Scientist: The target is a lipocalin-like domain-containing protein from Flavobacterium, with this sequence: MKYIFIIPTLIFVVSCKNAEPKIEPKELIGSWKMRDVIDQTGQNATEKTTFYKDSVVVEMFANKKLAQRFSTQYKFDTVKNVIHYEFEKQKLNLKILKLTKSEMEVQSPTEKKPIRLIRAE

The starting design is a 77-residue minibinder: SSEKEELIEEIREAIIFLFSDLFELRAEYNEKIEEAKENGDSEEALEKIRKEYREKAKPLNDAIDYFVDLRDELKNQ

The predicted pose of the binder on its target:
């Protein structure tokens, strides 16, 4: 039974690291959603992930109404740029590969490819 | 009743599982579209990819809607 997670997963190959980006915890704050270039109808299920100082809230929507809401504590490891939290009894360890004002790229170690998020309102 | 509460919890778990599957599918197809655009593929090729996504996503969206409605109905009893 897979409660795999809100953010999709890809295998990440260990690479030679020239420099880790420096990410301040405050840059994480706010709401994010999956970048979606495939669904042009606006009627598919969607999600929103909101980071507060010490907690994260994940909301899942179906037919434009809230279907699920989950809230938990998280930690941000500023040395490794990893977000740690627990969802449905699974520990999630999300490596931030890129963070700008408008985009975040994250990857779980159990996932093959990273996922791109954009700011949500 | 305790049995009703257990059924509602099982439905909640099924909904979360279905959302997870749908988001994995969406991430896969978002990448397919972006790669096709980078390769200069025609709009017809892009629409074929979108159609393939919609066909695979429909049963997941339908199942989510069904279980959400069932859960809400049980909670109103």
């Amino acid at each position: 039974m897979k409660y795999i997670f809100i953010i999709p997963t890809l295998i990440f190959v260990v690479s030679c690291k020239n420099a880790e980006p420096k990410i301040e915890p405050k840059e994480l704050i706010g709401s994010w959603k999956m970048r979606d270039v495939i669904d042009q109808t606006g009627q598919n299920a969607t999600e929103k992930t909101t980071f507060y100082k010490d907690s994260v809230v994940v909301e899942m929507f179906a037919n434009k109404k809230l279907a699920q809401r989950f809230s938990t504590q998280y930690k941000f490891d500023t040395v490794k740029n990893v977000i740690h939290y627990e969802f449905e009894k699974q520990k999630l360890n999300l490596k931030i590969l890129k963070l700008t004002k408008s985009e975040m790229e994250v990857q779980s170690p159990t996932e093959k490819k990273p996922i791109r998020l954009i700011r949500a309102e | 009743s305790s049995e009703k509460e257990e059924l509602i919890e099982e439905i909640r778990e099924a909904i979360i599982f279905l959302f997870s599957d749908l988001f994995e599918l969406r991430a896969e197809y978002n990448e397919k579209i972006e790669e096709a655009k980078e390769n200069g593929d025609s709009e017809e090729a892009l629409e074929k990819i979108r159609k393939e996504y919609r066909e695979k996503a429909k049963p997941l969206n339908d199942a989510i809607d069904y279980f959400v409605d069932l859960r809400d109905e049980l909670k109103n009893q």

Where does it sit?

Colleague: Its two helices lie against target strands carrying Ala45, Met60 and Phe87, and loops carrying Asp36, Ile38 and Asn44. All structures and outcomes here are computed, with no experimental check.

Scientist: The start is our reference until a candidate beats it. Binder Ile16 meets target Gln68, Phe87 and Glu88, while Phe17 grazes target Lys2. Does changing isoleucine 16 and phenylalanine 17 to tryptophan improve affinity?

Colleague: No, predicted affinity is steady. Trp16 meets target Met60 and Phe87, and Trp17 reaches target Gln90, perhaps an even trade.

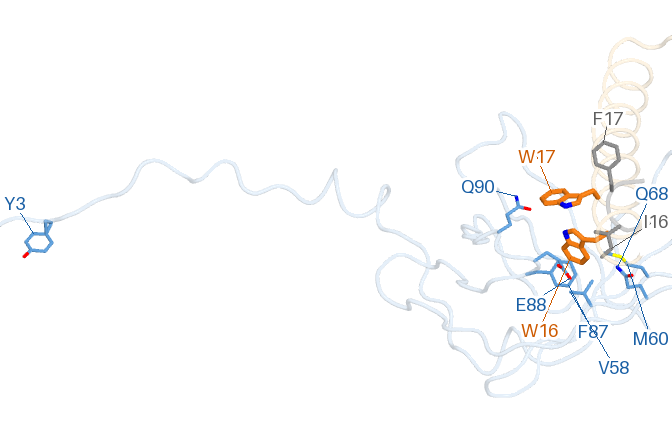
Isoleucine 16 and phenylalanine 17 to tryptophan near target Met60, Phe87 and Gln90, with old side chains gray, new ones orange and target residues blue. These views use one predicted model apiece and draw its polar contacts as dashes; some don't hold up in repeat predictions, and the text doesn't count them.

Scientist: Binder Phe23 touches target Met34, Thr46 and Glu47; Arg26 salt-bridges target Asp36 and hydrogen-bonds Ala45's backbone. Does phenylalanine 23 to glutamine with arginine 26 to phenylalanine help binding?

Colleague: No, it is predicted to bind worse. Gln23 hydrogen-bonds target Glu47, and Phe26 meets target Met34, Asp36 and Ile38, probably too little to replace the original ring and salt bridge.

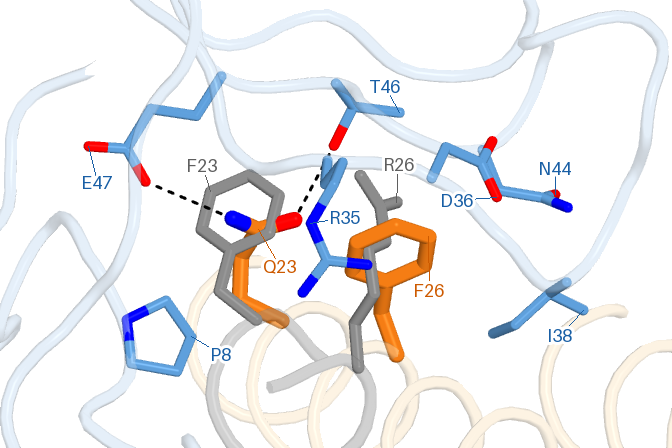
Phenylalanine 23 to glutamine and arginine 26 to phenylalanine, near target Asp36 and Glu47.

Scientist: Binder Arg12 pairs with target Glu88, and Asn61 hydrogen-bonds target Asn44 and Ala45. Does arginine 12 to histidine with asparagine 61 to arginine make a better binder?

Colleague: No, a poorer one in the predictions. His12 hydrogen-bonds target Gln68, and Arg61 only brushes target Gln43. The lost polar links at either position could be responsible.

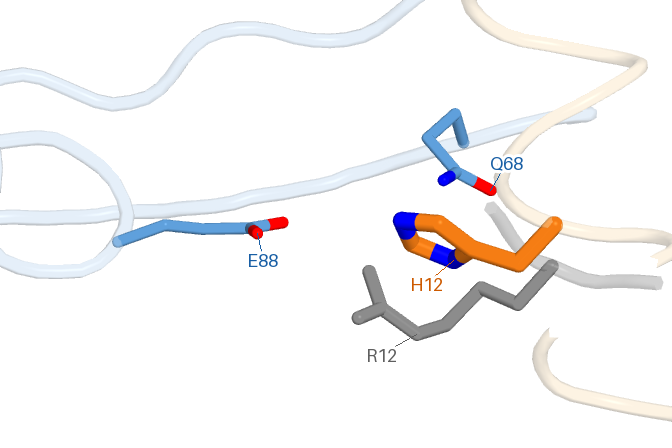
Arginine 12 to histidine, near target Gln68 and Glu88.

Scientist: Binder Ser20 skims target Ile4 and Phe5, and Tyr29 rests against target Ile38. Could serine 20 to glutamate with tyrosine 29 to leucine tighten the hold?

Colleague: No, the modelled hold is looser. Glu20 finds no lasting partner, and Leu29 keeps target Ile38. Binder Asn30 loses its hydrogen bond to that residue's backbone, but the cause is unclear.

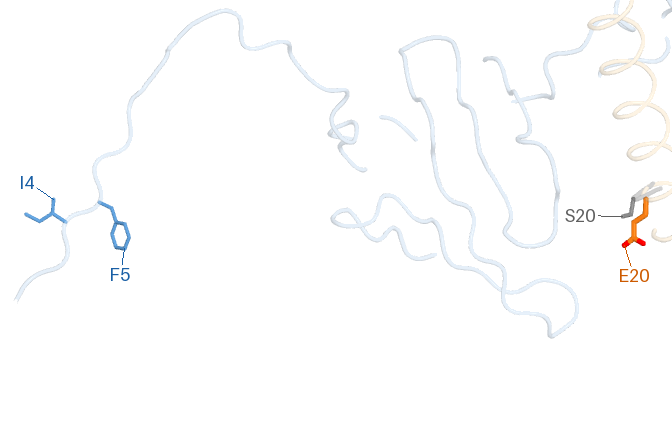
Serine 20 to glutamate, near target Ile4 and Phe5.

Scientist: Binder Phe17 hardly reaches target Lys2. Is binding preserved, improved or reduced by phenylalanine 17 to lysine?

Colleague: Preserved, as computed. Lys17 makes no stable contact, suggesting this position contributes little.

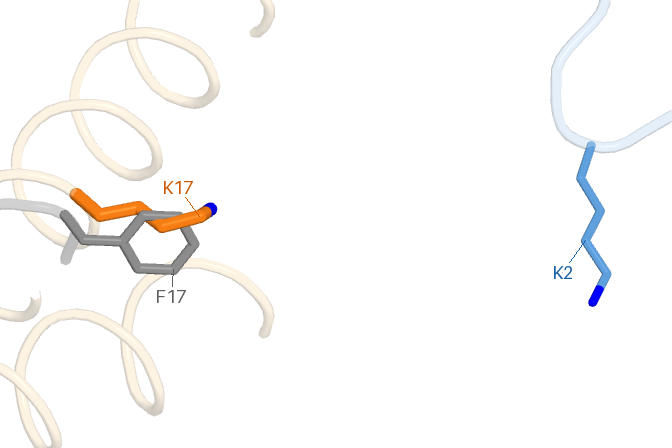
Phenylalanine 17 to lysine, near target Lys2.

Scientist: Binder Glu24 lies near target Glu111, and Asp72 pairs with target Lys65. Does glutamate 24 to alanine with aspartate 72 to glutamate improve affinity?

Colleague: Yes, predicted affinity improves, making this the reference. Neither new residue holds a target contact, while binder Glu31 gains a salt bridge to target Arg116. Relieving repulsion between negative charges may help, though neither substitution is isolated.

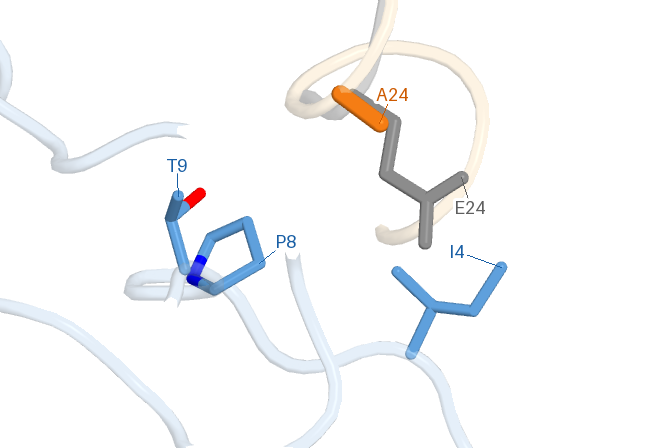
Glutamate 24 to alanine, near target Ile4, Pro8 and Thr9.

Scientist: Binder Leu22 touches target Ala45, and Ala57 has no regular partner. Does leucine 22 to alanine with alanine 57 to valine help binding?

Colleague: Yes, predicted binding goes up, and both carry forward. Ala22 and Val57 merely graze the target, but binder Phe19, Phe23 and Arg26 gain target Ala62, Met60 and Glu47, respectively. The first helix may settle more snugly.

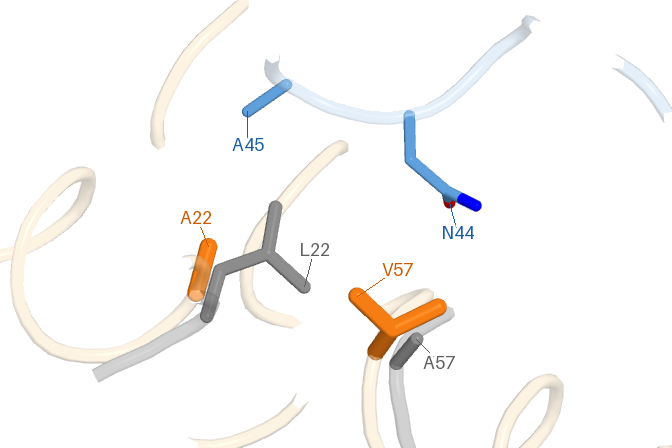
Leucine 22 to alanine and alanine 57 to valine, near target Asn44 and Ala45.

Scientist: Binder Phe23 now covers target Ala45, Thr46, Glu47 and Met60; Tyr53 touches target Ile38 and hydrogen-bonds Asn44. Does phenylalanine 23 to serine with tyrosine 53 to leucine make a better binder?

Colleague: No, it is predicted to be far poorer. Ser23 loses steady contact, and Leu53 keeps only target Ile38. Serine probably leaves the ring's space empty, though the missing hydrogen bond may also matter.

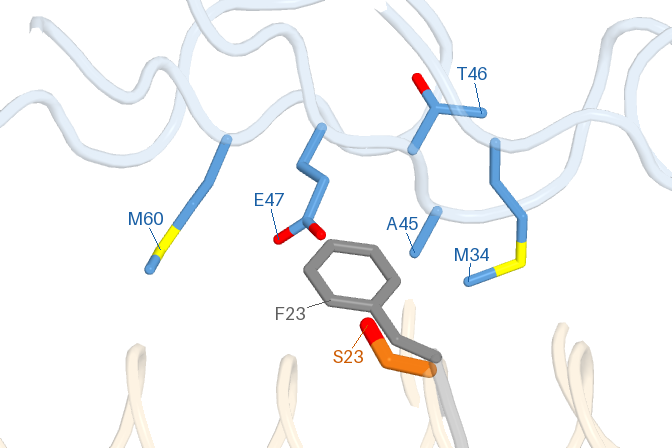
Phenylalanine 23 to serine, near target Thr46, Glu47 and Met60.

Scientist: Binder Arg26 salt-bridges target Asp36 and Glu47, while Tyr53 meets target Ile38 and Asn44. Could arginine 26 to tyrosine with tyrosine 53 to proline tighten the hold?

Colleague: No, the computed hold loosens. The binder shifts, with Tyr26 hydrogen-bonding target Asn44's backbone and both new residues touching target Ile38. Losing the salt bridges may hurt, and proline may distort the second helix.

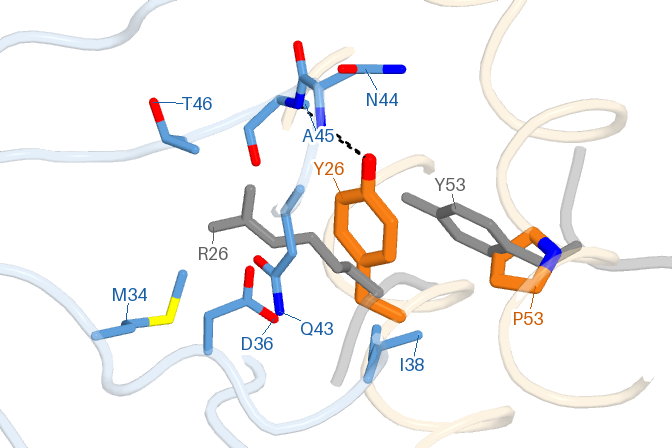
Arginine 26 to tyrosine and tyrosine 53 to proline, near target Asp36, Ile38 and Asn44.

Scientist: Binder Ile16 touches target Gln68, Phe87 and Glu88; Arg50 lies against target Ile38 and Gln40. How does binding fare after isoleucine 16 to arginine with arginine 50 to tyrosine?

Colleague: Reduced, in the predictions. Arg16 keeps target Phe87 and Glu88, and Tyr50 inherits the old partners, so contacts explain little. A charge may sit poorly beside the target's ring.

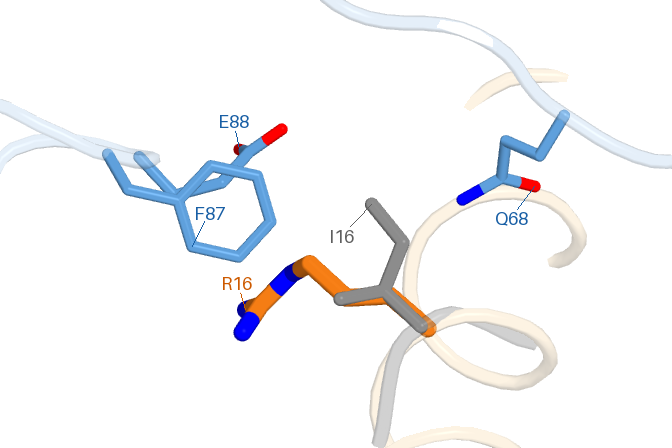
Isoleucine 16 to arginine, near target Gln68, Phe87 and Glu88.

Scientist: Binder Phe19 nestles among target Ala45, Met60, Phe61, Ala62 and Ala67; Glu34 pairs with target Arg35. Does phenylalanine 19 to leucine with glutamate 34 to glutamine improve affinity?

Colleague: No, predicted affinity drops. Leu19 retains only target Met60 and Ala67, and Gln34 just brushes target Val37. Thinner packing and the lost salt bridge could both contribute.

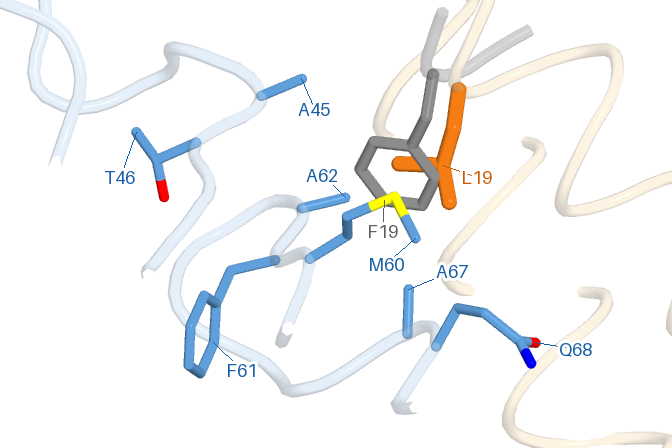
Phenylalanine 19 to leucine, near target Ala45, Met60 and Ala67.

Scientist: Binder Asn61 hydrogen-bonds target Asn44. Does asparagine 61 to leucine help binding?

Colleague: Yes, modelled binding goes up, and this candidate becomes the reference. Leu61 fits against target Gln43, Asn44, Ala45 and Ala62, while binder Arg54 gains target Thr41 and Gln43. Broader packing apparently outweighs a hydrogen bond that water could also supply.

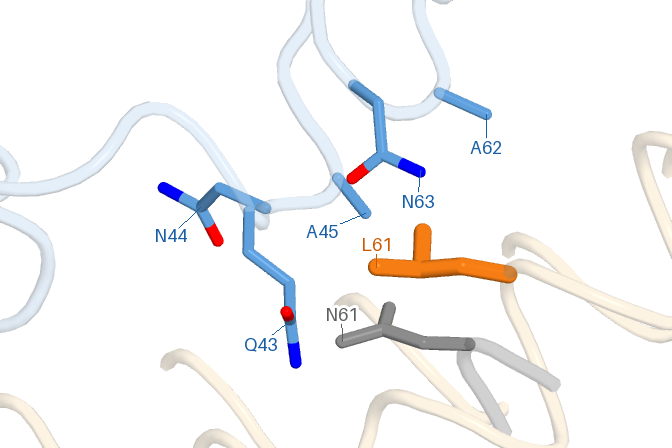
Asparagine 61 to leucine, near target Gln43, Asn44, Ala45 and Ala62.

Scientist: Binder Ser2 and Glu13 lack lasting target contacts. Does serine 2 to glutamate with glutamate 13 to glutamine make a better binder?

Colleague: No, it is predicted to be on par with the reference. Neither new residue engages the target, which probably explains the tie.

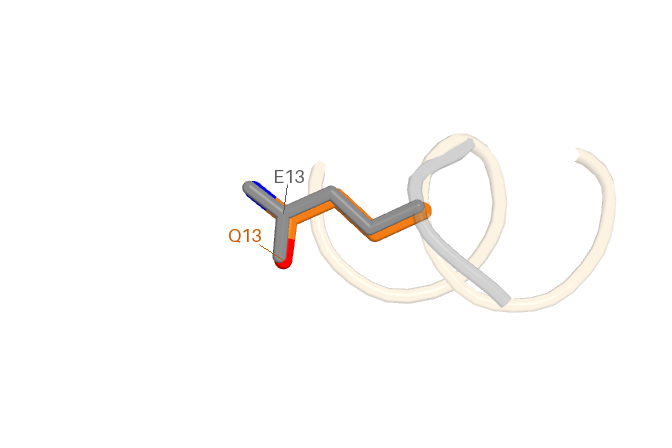
Glutamate 13 to glutamine, with no target residue near enough to draw.

Scientist: Binder Ile16 meets target Gln68, Phe87 and Glu88, and Tyr29 meets target Ile38. Could isoleucine 16 to leucine with tyrosine 29 to arginine tighten the hold?

Colleague: No, the expected hold stays similar. Leu16 trades target Gln68 for Met60, and Arg29 salt-bridges target Asp36. Binder Asn30 loses hydrogen bonds to the target backbone, possibly cancelling any gain.

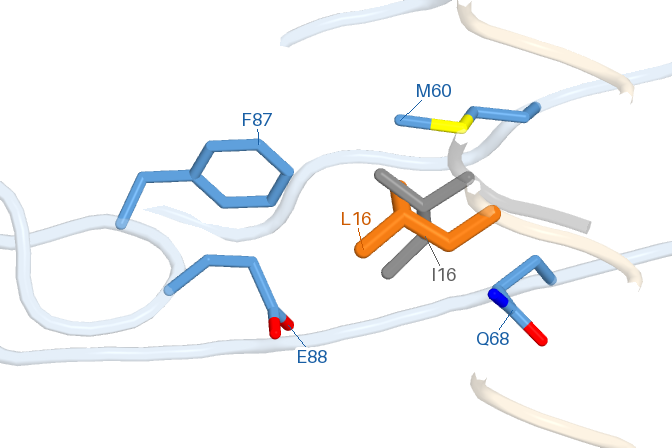
Isoleucine 16 to leucine, near target Met60 and Phe87.

Scientist: Binder Phe19 fills the patch around target Met60, while Asp65 skims target Ala62 and Asn63. What happens to binding after phenylalanine 19 to leucine with aspartate 65 to leucine?

Colleague: It is predicted to be preserved. Leu19 keeps only target Met60, but Leu65 lies against target Ala62, Asn63 and Lys65, perhaps compensating.

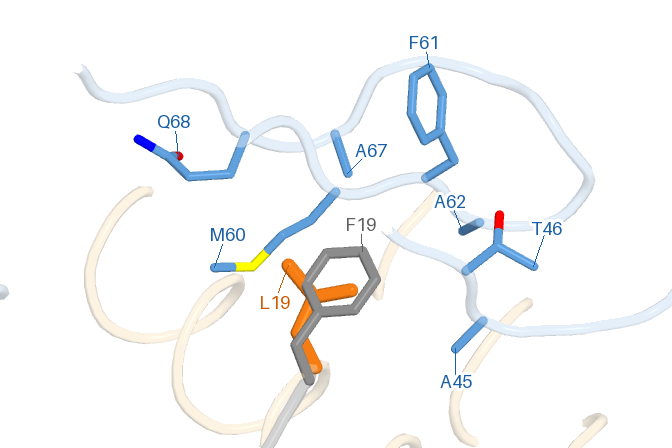
Phenylalanine 19 to leucine, near target Met60, Phe61 and Ala62.

Scientist: Binder Ile16 still meets target Gln68, Phe87 and Glu88, and Glu31 pairs with target Lys113. Does isoleucine 16 to leucine with glutamate 31 to aspartate improve affinity?

Colleague: No, computed affinity is steady. Leu16 adds target Met60, and Asp31 keeps the salt bridge. Similar chemistry seems to do a similar job.

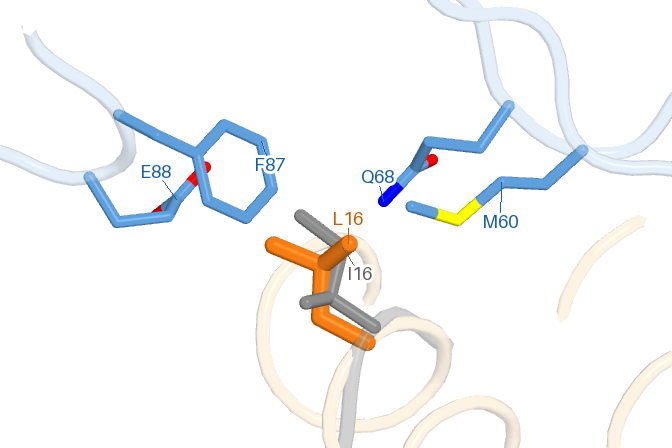
Isoleucine 16 to leucine, near target Met60, Gln68, Phe87 and Glu88.

Scientist: Binder Phe19 spans target Ala45, Met60, Phe61, Ala62 and Ala67. Does phenylalanine 19 to tryptophan help binding?

Colleague: No, it is expected to bind worse. Trp19 hydrogen-bonds the backbone of target Thr46 and Phe61 but leaves Ala62 and Ala67. Binder Phe23 loses target Thr46 and Met60, suggesting the larger ring crowds its neighbour.

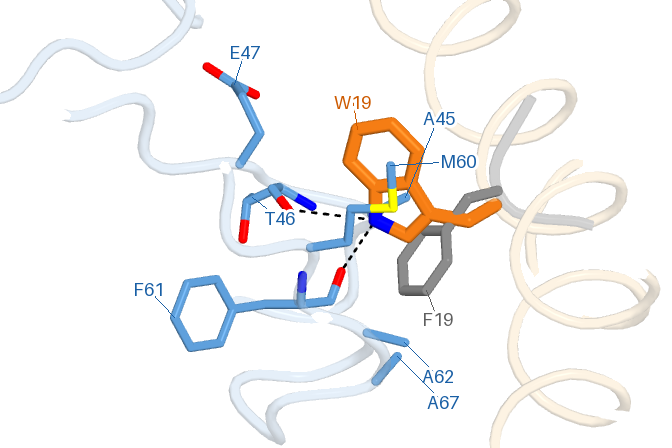
Phenylalanine 19 to tryptophan, near target Thr46, Met60 and Phe61.

Scientist: Binder Phe19 occupies that same patch, and Arg54 touches target Thr41 and Gln43. Does phenylalanine 19 to tyrosine with arginine 54 to glutamate make a better binder?

Colleague: No, a far poorer one, as modelled. Tyr19 hydrogen-bonds the backbone of target Thr46 and Glu47, while binder Phe23 loses target Ala45, Thr46 and Met60. Glu54 scarcely reaches target Thr41. Disturbed packing on either helix could be responsible.

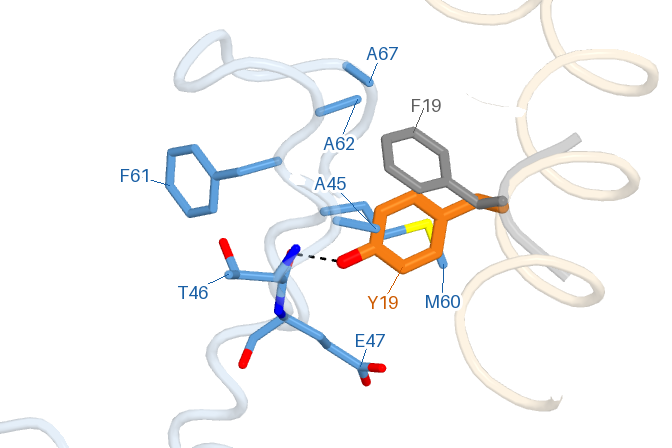
Phenylalanine 19 to tyrosine, near target Thr46, Glu47 and Met60.

Scientist: Which design is best overall?

Colleague: The one combining glutamate 24 to alanine, aspartate 72 to glutamate, leucine 22 to alanine, alanine 57 to valine and asparagine 61 to leucine. It is predicted to be far better than the start, with a confidently modelled interface: SSEKEELIEEIREAIIFLFSDAFALRAEYNEKIEEAKENGDSEEALEKIRKEYREKVKPLLDAIDYFVDLREELKNQ

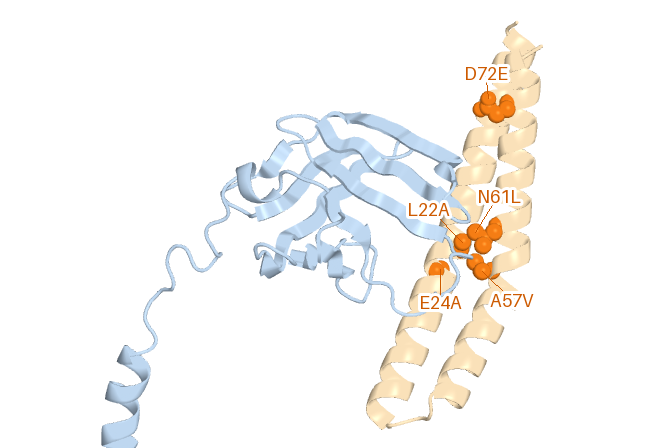
The final complex, with the target pale blue, the binder pale orange and side chains that differ from the start as orange spheres.

Scientist: What does this target want from a binder?

Colleague: The predictions favor phenylalanines at binder positions 19 and 23 over target Ala45 and Met60, with arginine at 26 pairing with target Asp36 and Glu47. Leucine at binder position 61, against target Asn44 and Ala62, is the only gain traced to a single substitution. Binder position 16 accepts several hydrophobic side chains beside target Phe87, while binder Asn30, Arg50 and Tyr53 hold the target's Ile38 loop through packing and hydrogen bonds. Small residues at binder positions 22 and 24 also look favorable, though each arrives with another change.

The predictions disfavor tryptophan at binder position 19. Less certainly, since the evidence comes from paired substitutions, they argue against tyrosine there, polar residues at 23, aromatics at 26, arginine at 16 or 61, proline at 53 and glutamate at 54.